# Substitutions in a minibinder against an SsgA family regulator

The target is a bacterial SsgA family sporulation/cell division regulator.

Target sequence: MPFPHPDGDYAITTMYSVPDDAWYLELDLVAEQRNLLTAIVPDEDPAREPTVCFNPHARHLDVPYEVMRWFMDQVEEEVRTSRGWMRLRPELVEVIYRLRQEYLGVIDDDSFFHVLAEVRGAVPEADLPAVLEAAVGRRPDGTTVQGDRT

Starting binder sequence: SPKGEVPIASEEEAEEILKKYPEIVEAILDLAEKFRRQYPEVEGVDIAIGEMPDGKPMLKVNNPEMINFAKNLLKRLIEEGKIKDAVIRKVN

Backbone model:
Amino acid sequence: MPFPHPDGDYAITTMYSVPDDAWYLELDLVAEQRNLLTAIVPDEDPAREPTVCFNPHARHLDVPYEVMRWFMDQVEEEVRTSRGWMRLRPELVEVIYRLRQEYLGVIDDDSFFHVLAEVRGAVPEADLPAVLEAAVGRRPDGTTVQGDRT
Amino acid sequence: SPKGEVPIASEEEAEEILKKYPEIVEAILDLAEKFRRQYPEVEGVDIAIGEMPDGKPMLKVNNPEMINFAKNLLKRLIEEGKIKDAVIRKVN
């Protein structure tokens, strides 16, 4: 189900394209089942700029300012969440990226203690909590970082 | 640990889609089990499998942490040659 605007005339469909490695946020006019514009947010890649694509075949349509602001707020949230851990120092980002590729962001307890030992060998102790949280969602003591935070 | 959750589309087409993408279904079940163990207090998590109009497999996911796992899972399946394409639809 798309994410509706409160007045119900507009909705956002959010999709991730695996080949493009990017999030697509589509602003839709619900009654016509018509895509008005699409924001494209490259996933976890600061070298690729987010863009907005307008449908070149679209009829003229007035979009209320408040609807556009609401849409762009959702786009900004996606930009923020897709790049959160990439603000860390490059050497930490490299470790996090490697671990996320290996474990897909979820790890069992047996594997975690192996990872903990590896990360301790690769990063300063002060950075350990941030690296483990970003890579596998764990604290250094092995407990899960709680909370579905948006 | 019981694996009682199978992410299935809410429509009658779900059985055919499950047959078309056995690797995705298997991976979703494994992911759901790991997700429940790591995030036991997260409620209302839902995953369904469907198709885009152009025939691409699509996962509908309603939880941000699950979306991140599903994204990485689908990337791996494509890299391993088990599927050719996929999308994830975020639902609320």

All structures here are predicted, and every outcome comes from scoring their interfaces rather than from measurement.

## K71W

Q: How does K71W, in the binder's third helix, compare with the starting design?

A: It is far inferior by the score. Binder Lys71 lies against target Tyr16 and Asp43 and forms salt bridges with Asp43 and Glu44, despite the like charge of Arg100 nearby. With tryptophan, the binder cannot be placed reliably. Removing the charge and adding a bulky ring probably both suit this acidic patch poorly. The starting design remains the current lead.

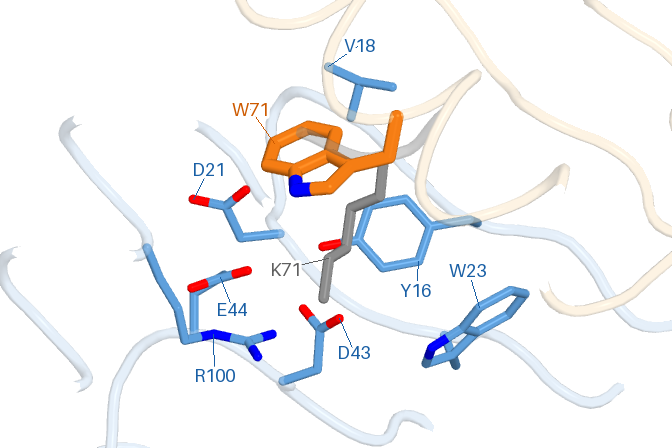
K71W near target Tyr16, Asp43, Glu44 and Arg100, with the old side chain gray, the new one orange and target residues blue. Each close-up shows one of several predicted models, with close polar atoms joined by dashes; the text counts only contacts that most of the models share.

## Y39M

Q: What follows from Y39M, in the loop after the binder's second helix?

A: The score is essentially unchanged. Methionine rests against target Thr144 as tyrosine does, although the backbone of binder Gln38 loses its hydrogen bond to that residue. An aromatic ring seems unnecessary here. Tyr39 stays.

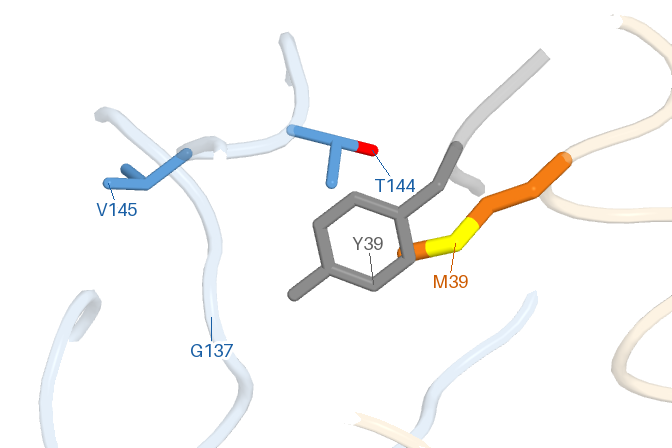
Y39M with target Gly137, Thr144 and Val145.

## Y39W

Q: How does Y39W fare at the same position?

A: It scores about level with the current lead and is not kept. Tryptophan also meets target Thr144, suggesting that this loop contact accepts various large side chains without rewarding extra bulk.

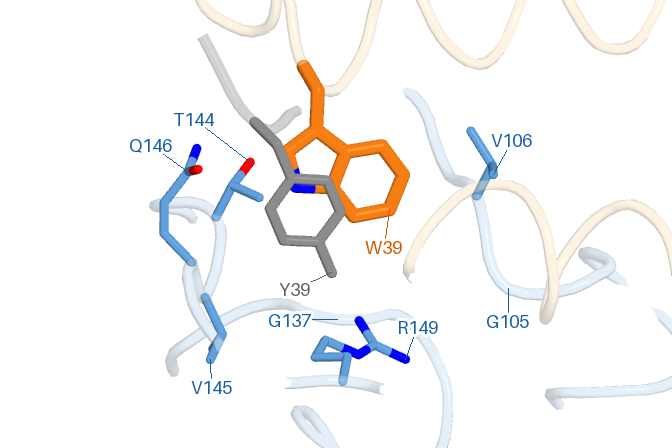
Y39W with target Val106, Thr144 and Gln146.

## V87T

Q: What is the effect of V87T, in the binder's third strand?

A: There is no clear predicted gain or loss. Valine only grazes target Tyr16 and Ser17. Threonine, similar in shape but polar, contacts target Met15, while binder Val91 loses touch with target Met1. These small shifts may offset each other, and Val87 is retained.

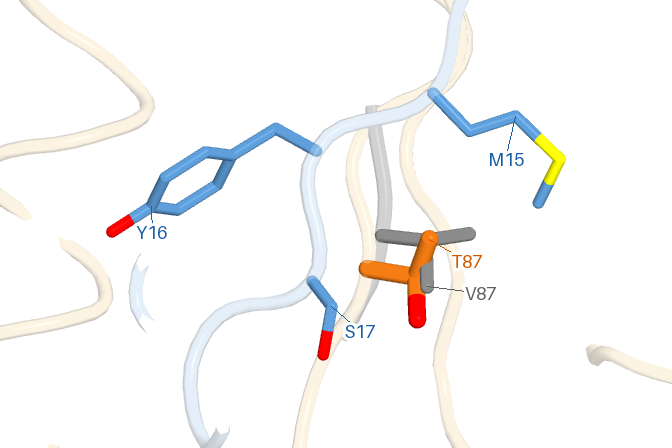
V87T with target Met15, Tyr16 and Ser17.

## R89L

Q: How does R89L, further along that strand, compare with the current lead?

A: This variant is superior by the score. Arginine lies across Thr13 and Met15 on a target strand, whereas leucine touches only Met15. The benefit probably lies in the kind of contact, since a compact hydrophobic side chain suits methionine and brings no charge needing a partner. The R89L variant becomes the current lead.

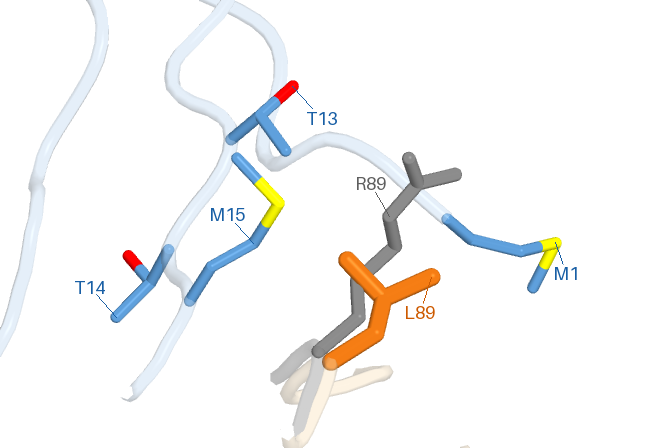
R89L with target Thr13, Thr14 and Met15.

## L89N

Q: What happens with L89N at that strand position?

A: The result is a predicted loss. Asparagine still reaches target Met15, but its polar amide is presumably a poorer partner than leucine.

Contacts also shift elsewhere. Binder Asn72 gains a hydrogen bond to the backbone of target Leu104, and binder Lys90 meets target Trp23. However, binder Gln38 and Asn68 lose hydrogen bonds to target Ile107 and Arg100, respectively, and binder Phe69 leaves target Gly105. Leu89 stays.

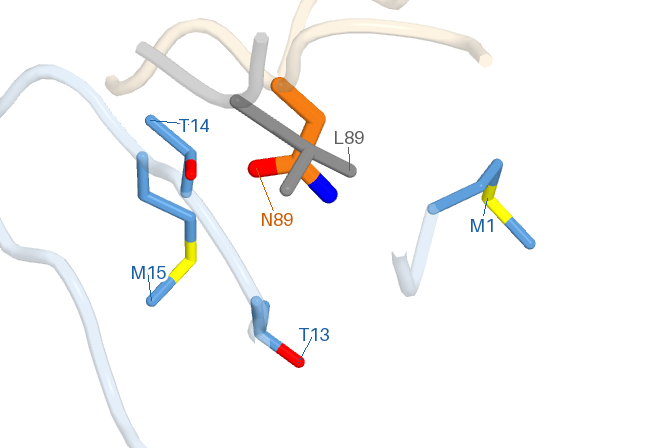
L89N with target Thr13, Thr14 and Met15.

## R76K

Q: Does R76K, in the binder's third helix, change the outcome?

A: By the score, it makes little difference. Arg76 hydrogen-bonds to the backbone of target Gln101 and leans on Leu104, while lysine makes no lasting contact. Those interactions may therefore contribute less than their appearance suggests. The current lead keeps arginine.

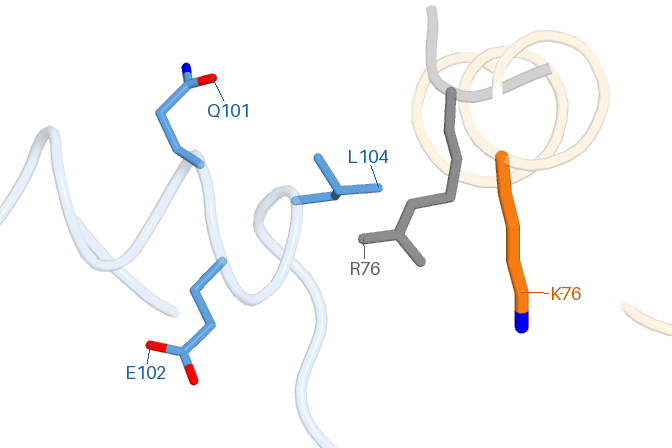
R76K with target Gln101, Glu102 and Leu104.

## K90Q

Q: Where does K90Q, in the binder's third strand, stand against the current lead?

A: It is inferior by the score. Both residues touch target Thr14 and pair with it backbone to backbone, but neutral glutamine gives up lysine's salt bridge to target Glu78. Binder Asn68 also loses its hydrogen bond to target Arg100.

These losses plausibly outweigh the new contacts of binder Lys3, which touches target Met15 and Glu26 and forms a salt bridge with Asp28. Lys90 is retained.

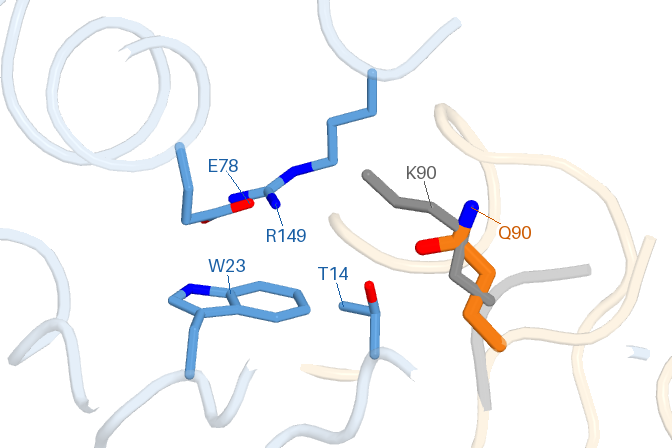
K90Q with target Thr14, Trp23 and Glu78.

## N72L

Q: What does N72L do in the binder's third helix?

A: It brings a predicted gain. Asparagine touches target Leu104, while leucine reaches both Leu104 and Arg100. A nonpolar side chain likely fits better against a leucine and the hydrocarbon stem of an arginine. Elsewhere, binder Gln38 picks up contact with target Arg138, and binder Ala86 stops packing against target Val18. N72L joins R89L in the current lead.

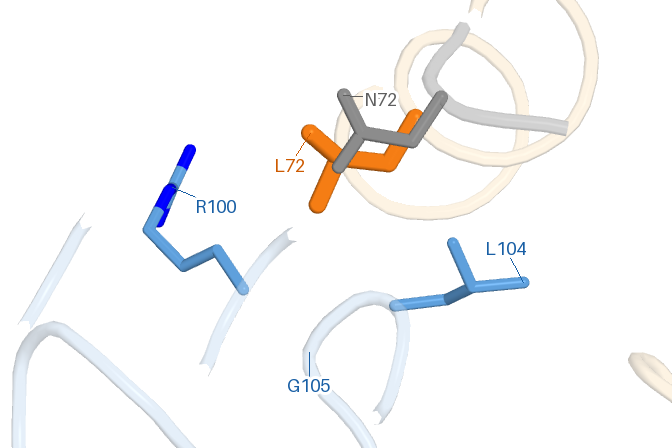
N72L with target Arg100, Leu104 and Gly105.

## I47V

Q: How does I47V, in the binder's first strand, perform?

A: The variant and the current lead score about the same. Neither side chain holds a contact with the target, so trimming one methyl group has little apparent bearing on the interface. Ile47 stays.

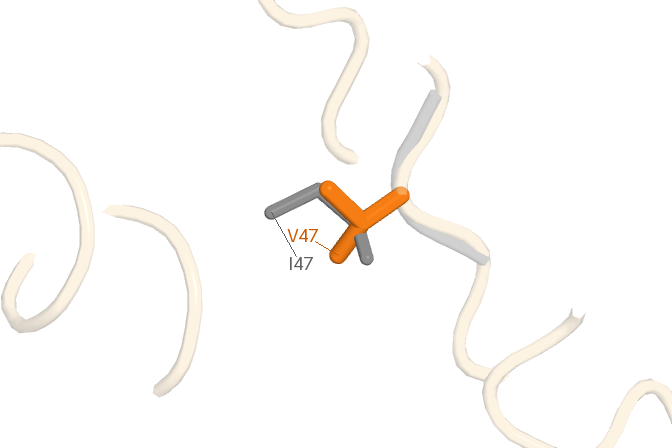
I47V, with no target residue close enough to be drawn.

## E5G

Q: What comes of E5G, in the loop near the binder's N-terminus?

A: The predicted outcome is neutral. Glutamate has no consistent partner on the target, and neither does glycine, so removing this charge costs no direct interaction. The substitution is not carried forward.

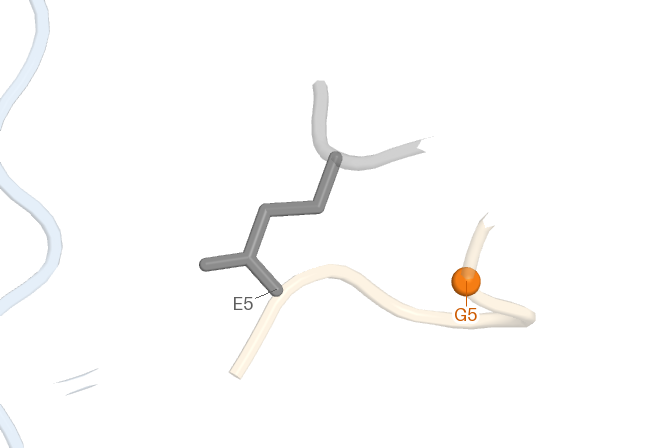
E5G, with the old binder laid onto the new pose and no target residue close enough to be drawn.

## S1N + L72N + L89I

Q: How does S1N + L72N + L89I fare, altering the binder's N-terminus, third helix and third strand?

A: The combination gives a predicted loss. Asn1 brushes target Glu26, where serine has no regular contact. Asn72 keeps target Leu104 but loses Arg100, and Ile89 touches target Met15 as leucine does. Binder Pro2 and Ala86 gain contacts with target Tyr24 and Val18, respectively, while binder Gln38 and Met52 part from target Arg138 and Met15.

Undoing the earlier gain at position 72 is a likely contributor, but this variant cannot separate the three effects. None of the substitutions is kept.

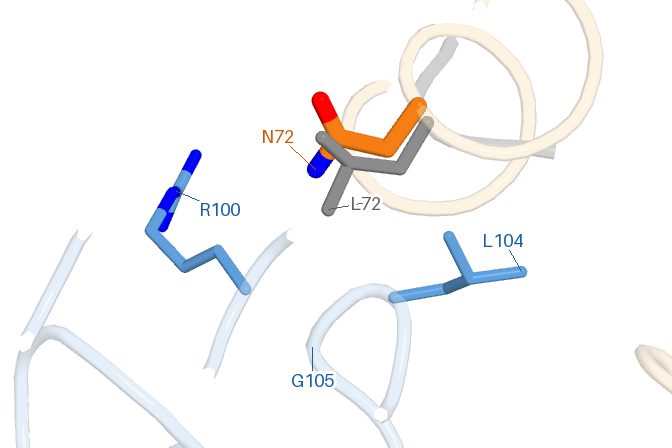
L72N with target Arg100, Leu104 and Gly105.

## K34R + I49L + F69M

Q: How does K34R + I49L + F69M fare, altering the binder's second helix, first strand and third helix?

A: Together they are superior by the score. Arg34 lies against target Val106 as lysine does, and position 49 has no stable target contact with either side chain. Met69 keeps phenylalanine's contact with target Val106 but not with Gly105. Binder Gln38 gains a hydrogen bond to target Arg138, and trades its backbone hydrogen bond to target Thr144 for a packing contact.

Flexible methionine might let this region settle more closely, but no substitution can be credited alone. All three enter the current lead.

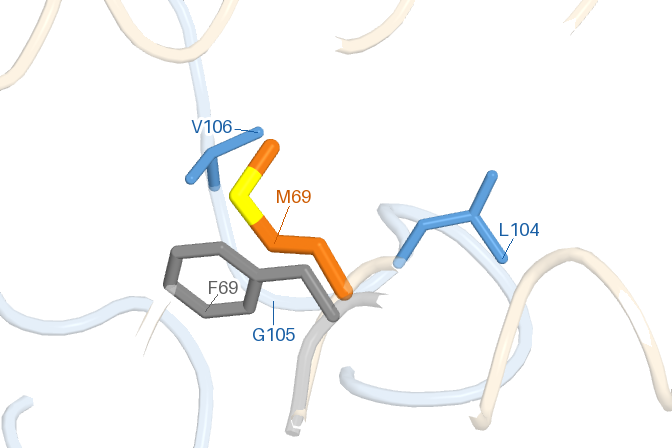
F69M with target Leu104, Gly105 and Val106.

## G4A

Q: What results from G4A, in the binder's N-terminal loop?

A: The score barely moves. Neither glycine nor alanine engages the target consistently. Binder Tyr39 loses its contact with target Thr144, a distant change that the contacts at position 4 do not explain. Gly4 stays.

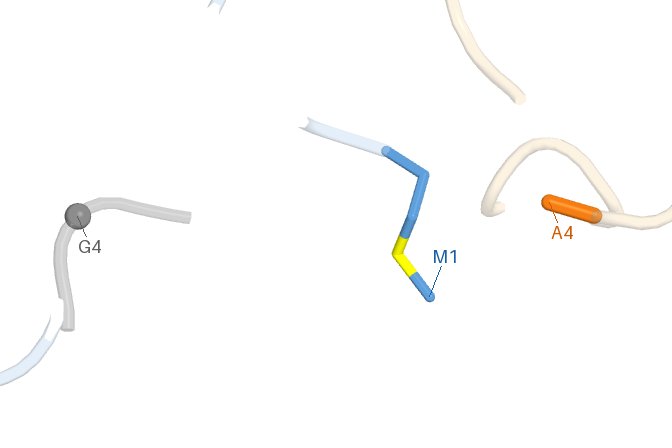
G4A near target Met1, with the old binder laid onto the new pose.

## K71E + K75S + A86E

Q: What is the outcome of K71E + K75S + A86E, in the binder's third helix and the following loop?

A: A large predicted loss results. In the current lead, Lys71 forms salt bridges with target Asp43 and Glu44, and Lys75 forms one with target Asp21. Lys75 and Ala86 both touch target Val18, with which Ala86 also shares a backbone hydrogen bond.

The variant yields no trustworthy bound arrangement. Removing two positive charges and adding two negative ones probably turns attraction to this acidic surface into repulsion, though each substitution's share is unknown. The current lead stands.

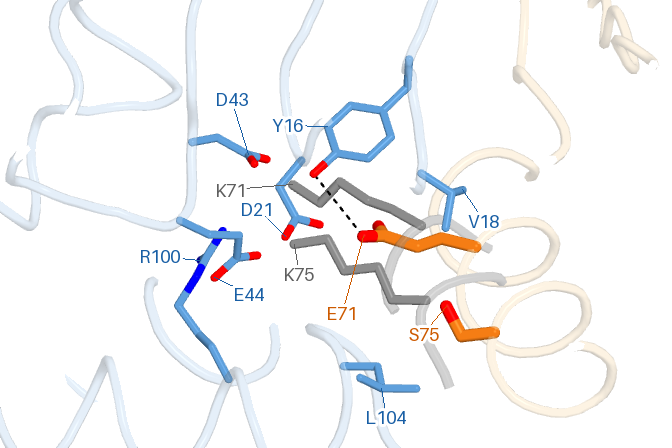
K71E + K75S with target Val18, Asp21, Asp43 and Glu44.

## The final design

The best design overall carries K34R + I49L + F69M + N72L + R89L. It is far superior to the start by the score, and its interface is predicted with confidence.

Final binder sequence: SPKGEVPIASEEEAEEILKKYPEIVEAILDLAERFRRQYPEVEGVDIALGEMPDGKPMLKVNNPEMINMAKLLLKRLIEEGKIKDAVILKVN

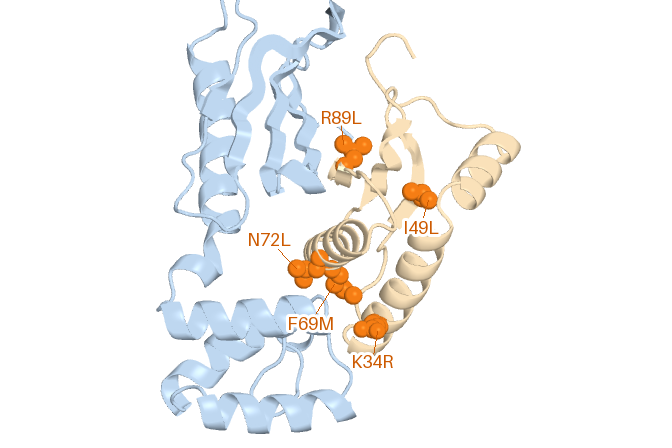
The final complex, with the target pale blue, the binder pale orange and side chains that differ from the start as orange spheres.

## What this target wants from a binder

The predictions favor positive charge facing the target's acidic residues. Binder Lys71 pairs with target Asp43 and Glu44, and binder Lys75 with target Asp21, although position 75 is never varied alone. Lysine also outperforms glutamine at binder position 90, possibly through target Glu78, though that salt bridge does not persist in the final model.

They favor leucine at binder position 89, against target Met15, and at position 72, against target Arg100 and Leu104. Binder Arg34 and Met69 flank target Val106, but are supported only as a set with Leu49.

The modelled interface also rests on features not tested individually. The backbones of binder Ala86, Ile88 and Lys90 pair with target Val18, Tyr16 and Thr14. Binder Gln38 hydrogen-bonds to target Arg138 and the backbones of Ile107 and Val136. Hydrophobic binder residues add packing, with Ile67 on target Trp23, Leu73 on Leu104, and Leu74 and Ile78 on Val18.

Binder positions 4, 5, 39, 47, 76 and 87 tolerate the substitutions tried, without clear benefit. The predictions argue against asparagine at 72 or 89, arginine at 89, tryptophan at 71, and making the face that meets the target's acidic patch more negative.